# A nanobody against a DUF2218 domain-containing protein

Target, a DUF2218 domain-containing protein from Gammaproteobacteria: MTLSATAHVVTATPARYINRLCKHFAHRVPVSHDEQQGRIEFDLGLGLLRAEGDGLTLAVESATPEGLERLKEIVGSHFVRVAWQEELDLEWSA

Starting nanobody, numbered sequentially along its chain: DVQLQASGGGSVQAGGSLRLSCVASQNIDNHVPMGWYRQVPGSQRERVALIYNDKTDYAGSVEGRFTISRDNAKNSIYLQMNNLKPEDSAVYYCRALSSRTYWGQGTQVTVSS

Folding the sequences together gives this model.
């Protein structure tokens, strides 16, 4: 069973954030990305980034609730650090 | 979860000063971007000042008059507001960006001419 959570952020520059986040994690784990999406393969599960609608969707998946919460923390904390000057609210669906 | 408590608002004459405080319920450090925002009823919340790792950013309308600072030992950020103007009147909110966005309850600042 795979648990998942998503967060959507309004931004004019989703490709920029996909690139910065994916390059950050590429030093540690397998990553693939382009201007529209990113995939980060953590030991605990999966991080997904997608340019869609008016911004960027972040998603995390894990087999356990503990893994899911940890991935929200890992992906979310790094995103907000690169986006610290943005007018944004980061809220996870689960 | 992080809870944020903002305080220090009040009424002051134009030209006066106030210092706002925001205390976090958990340890916050330089790696947690934080800031102050303000809102007048009927308008969108606007950015006032941000702080992240020794870097600060200010809205043009307050630059030179307002100073944001951080005291990690007290899990707090502050906003020193000098030379206040009536247009600074608003509800002021603090914000923390961790793995998600946290907002504090507002504190009212009222500046009379």
């Amino acid at each position: 069973m795979t648990l998942s959570a998503t967060a959507h952020v309004v931004t004019a520059t989703p490709a920029r954030y996909i690139n910065r986040l994916c390059k950050h994690f590429a030093h540690r784990v397998p990553v693939s990305h382009d201007e529209q999406q990113g995939r980060i393969e953590f030991d605990l599960g999966l991080g997904l980034l997608r340019a869609e609608g008016d911004g960027l969707t972040l998603a995390v998946e894990s087999a356990t609730p503990e893994g899911l919460e940890r991935l929200k923390e890992i992906v979310g904390s790094h995103f907000v650090r690169v986006a610290w000057q943005e007018e944004l609210d980061l809220e996870w669906s689960a | 979860d992080v809870q944020l408590q903002a305080s220090g608002g009040g009424s002051v004459q134009a030209g006066g000063s106030l210092r706002l405080s925001c205390v976090a319920s958990q340890n916050i450090d330089n790696h947690v971007p934080m800031g102050w925002y303000r809102q007048v009823p009927g308008s969108q919340r606007e950015r006032v000042a941000l702080i992240y790792n020794d870097k600060t950013d200010y809205a043009g309308s307050v630059e030179g008059r307002f100073t944001i600072s951080r005291d990690n030992a007290k899990n707090s950020i502050y906003l020193q507001m000098n030379n206040l103007k009536p247009e600074d009147s608003a509800v002021y909110y603090c914000r923390a960006l961790s793995s998600r966005t946290y907002w504090g309850q507002g504190t009212q600042v009222t500046v009379s001419s």

All structures and binding effects here were predicted rather than measured, and they may be mistaken.

## CDR1, CDR2 and the base of CDR3

The first variant made the replacement V32L in CDR1, where valine had no lasting contact with the target. V32L lowered predicted affinity. The model could not place the variant reliably, and the contacts offered no explanation.

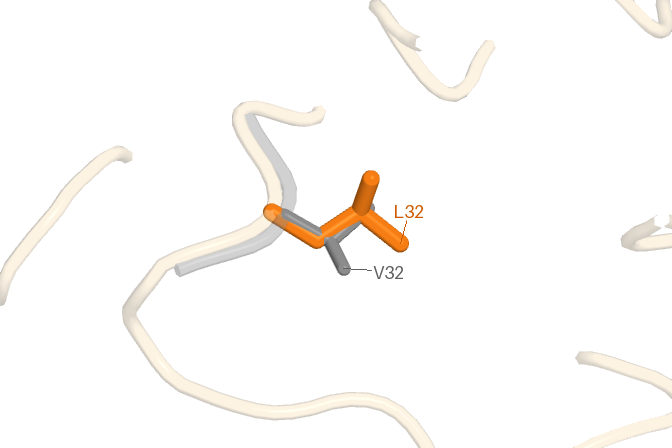
V32L overlaid on the earlier pose, with the old side chain gray, the new one orange and no target residue (blue in other close-ups) near enough to draw. Each close-up shows one of several predicted models, with close polar atoms joined by dashes; some don't hold up in repeat predictions, and the text doesn't count them.

L50S replaced a CDR2 leucine that lay against target W84 and Q85. Predicted binding deteriorated. No dependable pose emerged, perhaps because small, polar serine could not cover the tryptophan ring.

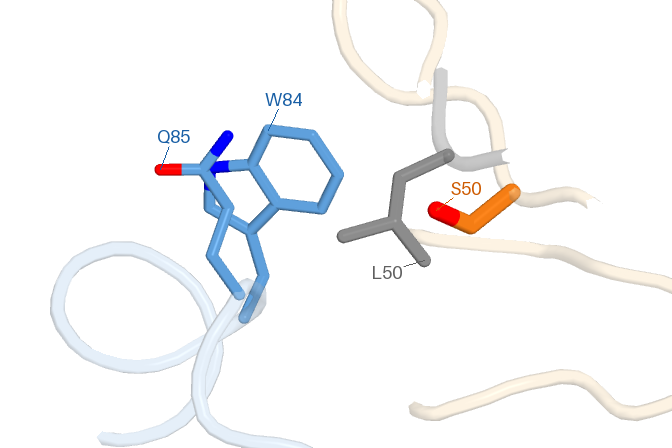
L50S with target W84 and Q85.

R95K changed a CDR3 arginine that hydrogen-bonded to the backbone of target L88. Given R95K, the model expected improved binding. Lysine kept that bond and added a salt bridge to target D89, although binder W103 lost its hydrogen bond to D89. The shorter side chain may have placed its charge more favorably. This variant became the running best.

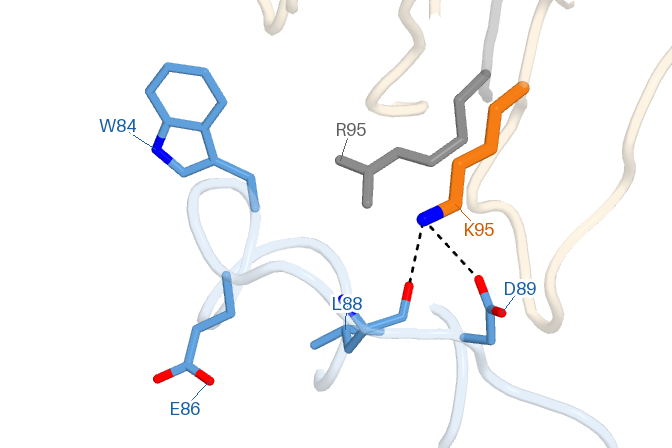
R95K with target W84, E86, L88 and D89.

## The CDR loops along the target's helix and loop

Y52F and S99T came together. In CDR2, Y52 rested against target R81 and W84; in CDR3, S99 met target E73 and G76 and made a backbone hydrogen bond to W92. The modelled interaction was much weaker than that of the running best. The pose was uncertain, and the lost hydroxyl at 52 could not be separated from the added branch at 99.

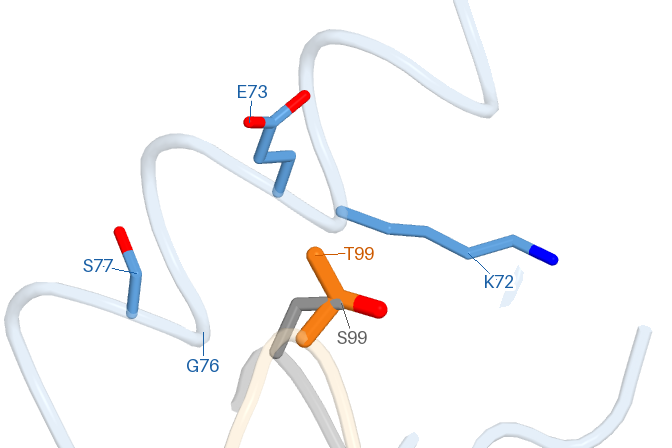
S99T overlaid on the earlier pose, with target K72, E73, G76 and S77.

V32L was tried again, now alongside K95, with the valine still making no regular target contact. It again lowered predicted affinity. Leucine found no lasting contact either, so any effect was probably indirect, perhaps through the shape of CDR1.

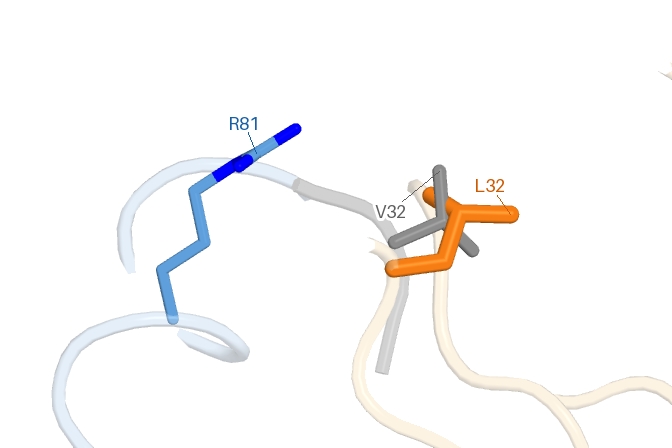
V32L with target R81.

The next variant combined Y52W and D57N in CDR2, where Y52 met target R81 and W84 and D57 grazed Q85. Predicted binding deteriorated sharply, and no reliable complex was obtained. The larger ring may have crowded the site, but the loss of charge at 57 could also have mattered.

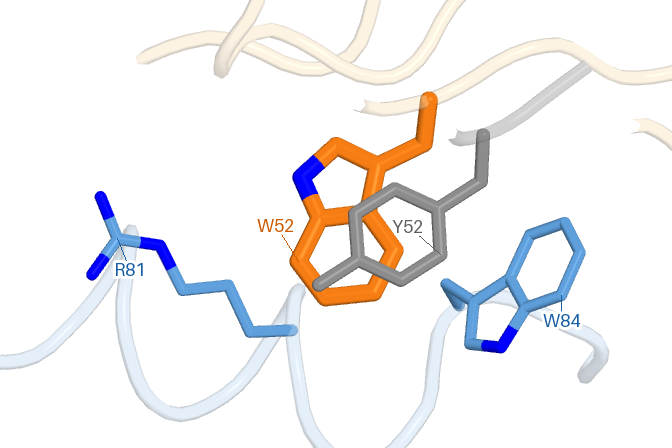
Y52W with target R81 and W84.

T101V altered a CDR3 threonine that lay against target D89 and hydrogen-bonded to the backbone of L90, through both its main chain and its side chain. The model expected greatly diminished binding and gave no trustworthy pose. Valine has nearly the same shape as threonine but lacks its hydroxyl, so that group's hydrogen bond was probably important.

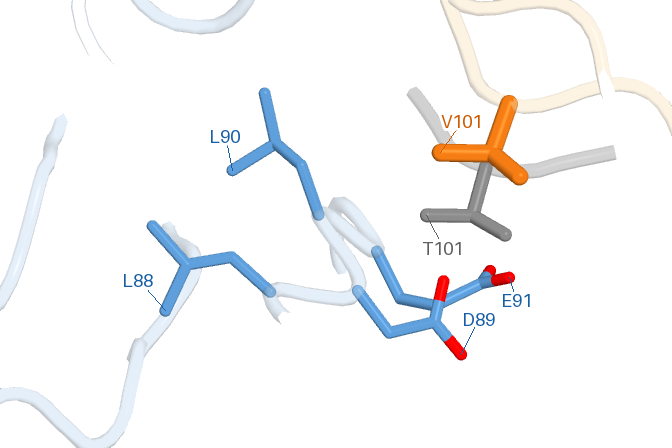
T101V with target L88, D89, L90 and E91.

S98H and R100W changed neighboring parts of CDR3. S98 brushed target G76, S77 and V80, while R100 formed a salt bridge with target E91. Carrying both, the binder formed a far weaker predicted interaction than the running best. Its placement was unresolved; added bulk at either position or the missing charge could have been responsible.

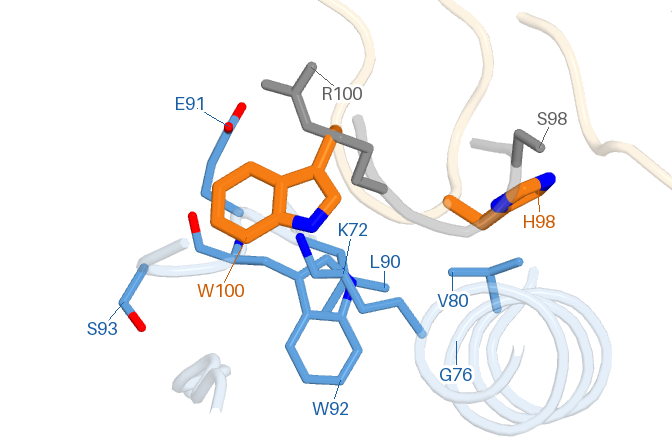
S98H and R100W overlaid on the earlier pose, with target K72, G76, V80, L90, E91, W92 and S93.

L50M and L97K replaced a CDR2 leucine touching target W84 and a CDR3 leucine touching target V80. Together they raised predicted affinity. M50 stayed against W84, while K97 kept V80 and hydrogen-bonded to the backbone of target A83 and E86. Binder Y37 gained a hydrogen bond to target E87, but K95 lost its bond to L88 and T101 its main-chain bond to L90. Neither replacement could be credited alone, and both were carried forward.

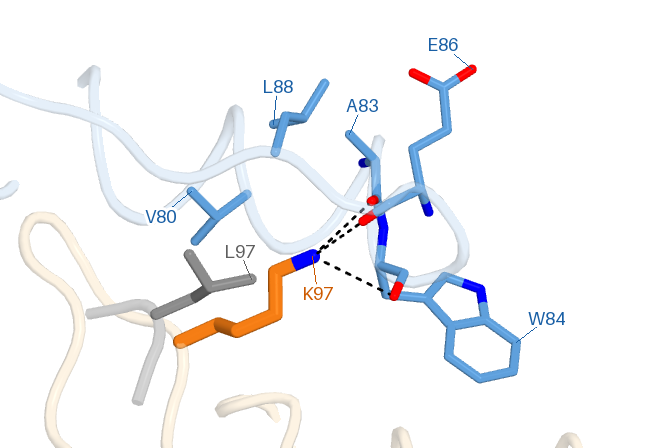
L97K with target V80, A83, W84, E86 and L88.

## Around target R81 and W84

P33W in CDR1 and Y52E in CDR2 replaced residues that both leaned on target R81 and W84. Predicted binding fell steeply, with no credible pose. The pair exchanged a compact, rigid proline for a bulky ring and an aromatic side chain for a charged one, and either change could have disrupted this patch.

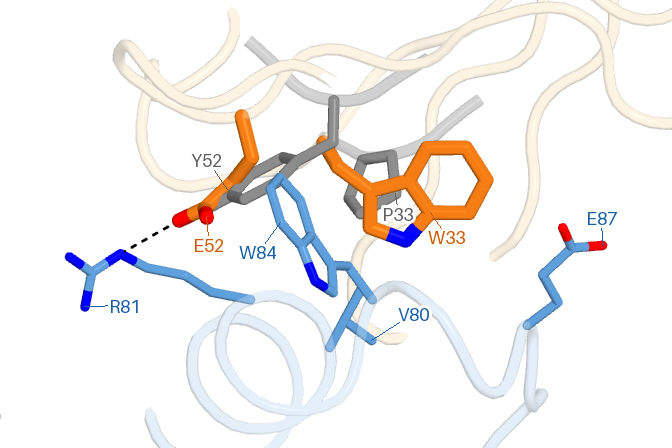
P33W and Y52E with target V80, R81, W84 and E87.

Y52E was next paired with R100K. Y52 still met target R81 and W84, whereas R100 now only skimmed target E69 and L90. The model expected much diminished binding and could not settle on a complex. Glutamate might seem a natural partner for R81, but neither variant containing it supported that idea, although neither tested it alone.

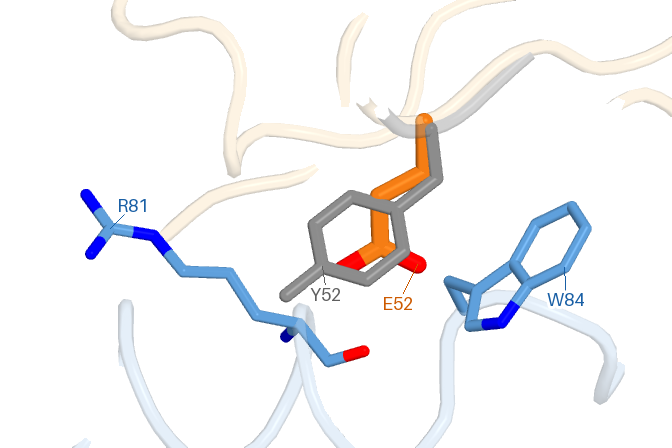
Y52E overlaid on the earlier pose, with target R81 and W84.

Y52G, by itself, removed the side chain that lay against target R81 and W84. The predicted interaction was far weaker than that of the running best. No pose could be trusted, probably because glycine both stripped away the contact surface and loosened CDR2.

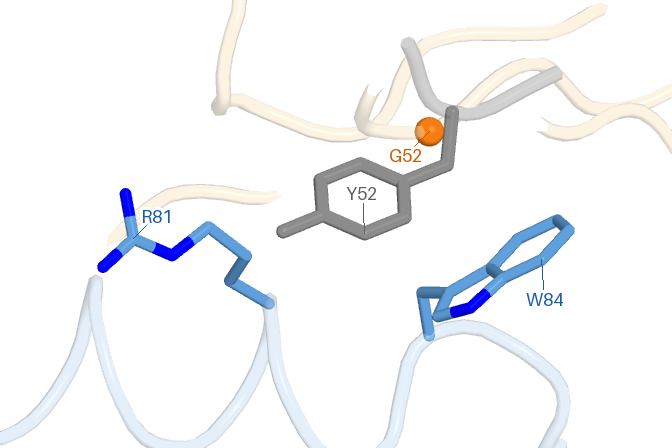
Y52G with target R81 and W84.

T56I and D57Y changed adjacent CDR2 residues, of which T56 grazed target W84 and D57 sat against it. The pair lowered predicted affinity. I56 remained marginal, Y57 only brushed target Q85, and binder Y37 no longer lay against target E87. The larger side chains apparently added no useful contact.

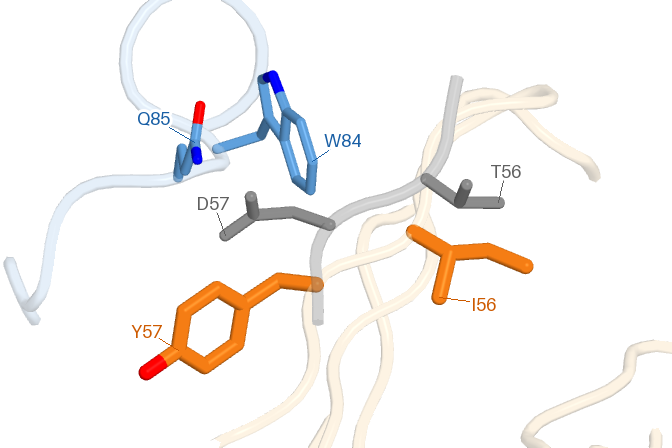
T56I and D57Y with target W84 and Q85.

## CDR3 and position 52

S99Y replaced the CDR3 serine that touched target E73 and G76, hydrogen-bonded to E73 and made a backbone bond to W92. Predicted binding improved. Tyrosine kept the W92 bond, spread across target E69, K72, E73 and G76, and hydrogen-bonded to E69 instead of E73. Covering more of the helix probably outweighed the loss of binder H31's backbone bond to target R81. S99Y joined the running best.

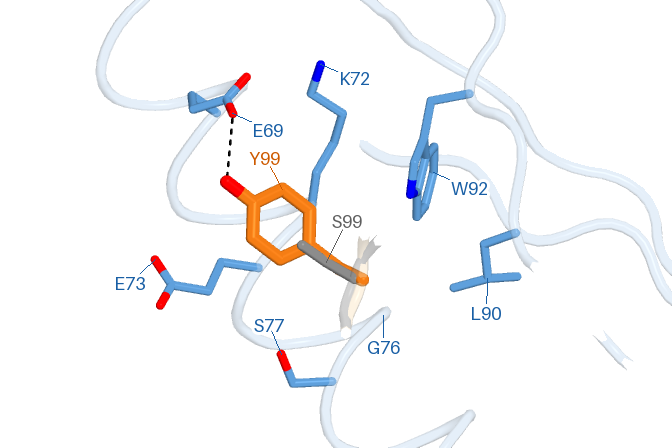
S99Y with target E69, K72, E73, G76, S77, L90 and W92.

Y52A shortened the CDR2 side chain that met target R81 and W84 to a methyl group. The model expected diminished binding. Alanine still reached W84 but not R81; binder K95 also lost a salt bridge to target E87, and K97 its bond to A83. The penalty was milder than for glycine, though in a different background, suggesting that a methyl group preserved part of tyrosine's role.

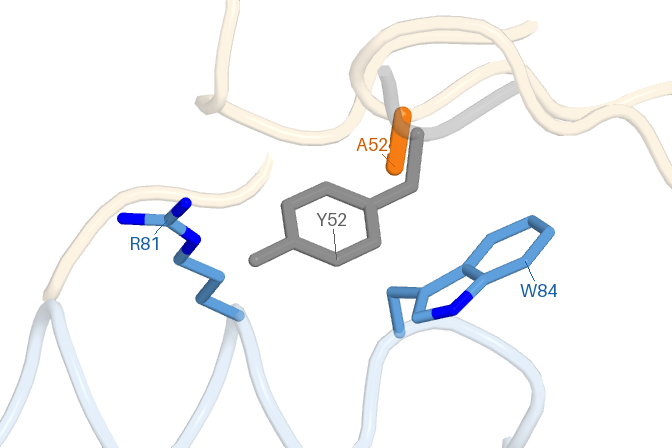
Y52A with target R81 and W84.

K97L restored the original leucine in CDR3, where lysine touched target V80 and hydrogen-bonded to the backbone of A83, W84 and E86. The modelled interaction was far stronger than that of the running best. Leucine nestled against target V80 and L88. Binder K95 regained its L88 bond while losing its D89 salt bridge, Y99 settled against target W92, and R100 paired with E91 again.

This nonpolar patch probably suited leucine better than a charged group, despite lysine's hydrogen bonds. The earlier gain may therefore have come from M50, although that replacement was never tested alone. K97L was kept.

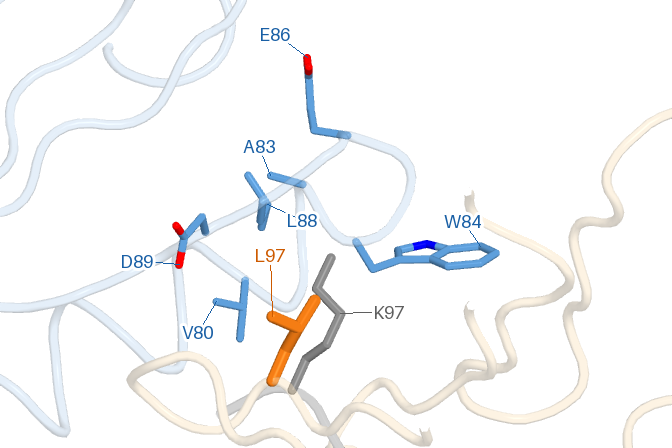
K97L with target V80, A83, W84, E86, L88 and D89.

K95I replaced the CDR3 lysine that hydrogen-bonded to the backbone of target L88. It sharply lowered predicted affinity. Isoleucine made no lasting contact, and binder Y37 and R47 lost their hydrogen bond and salt bridge, respectively, to the side chain of target E87. New hydrogen bonds from binder Y37, R47 and D57 did not compensate. The position seemed to need a long, positively charged donor, as both arginine and lysine provided.

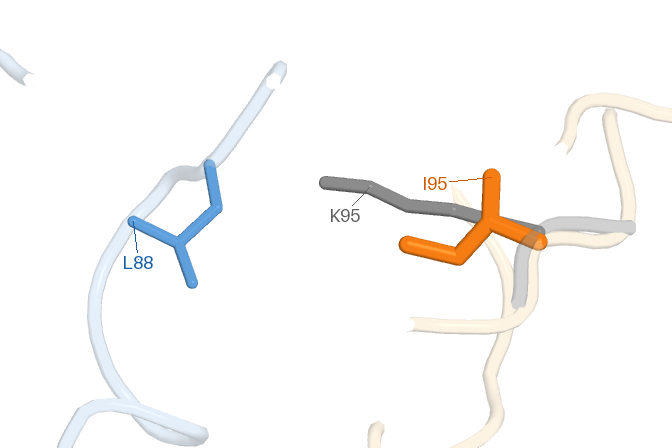
K95I with target L88.

## The whole interface

The best design carried L50M, R95K and S99Y. It had a confidently modelled interface and was predicted to bind far better than the starting nanobody.

Its sequence: DVQLQASGGGSVQAGGSLRLSCVASQNIDNHVPMGWYRQVPGSQRERVAMIYNDKTDYAGSVEGRFTISRDNAKNSIYLQMNNLKPEDSAVYYCKALSYRTYWGQGTQVTVSS

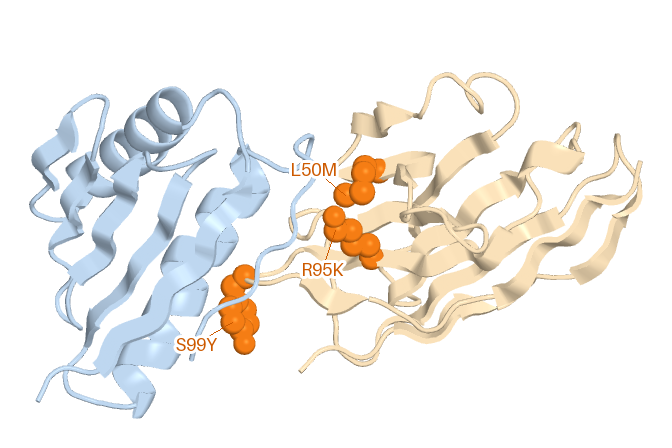
The final complex, with the target pale blue, the binder pale orange and side chains that differ from the start as orange spheres.

The predictions favored a binder that surrounded target W84 with P33, M50, Y52, K55 and D57. Position 50 suited a sizable nonpolar side chain, and no variant that altered Y52, which also covered target R81, matched the running best. In CDR3, they favored leucine at 97 against target V80 and L88, and tyrosine at 99 between the helix and W92.

Along the target's acidic loop, the predictions favored polar partners: lysine at 95 and threonine at 101 for the backbone of L88 and L90. The best design also used R100 for target E91, and framework residues Y37 and R47 for E87. Changes to avoid included nonpolar side chains at 95 or 101, shrinking 50 or 52, lysine at 97 and leucine at 32. Added bulk at 33, 56, 57, 98 or 100 also looked unpromising, although it was tested only in pairs.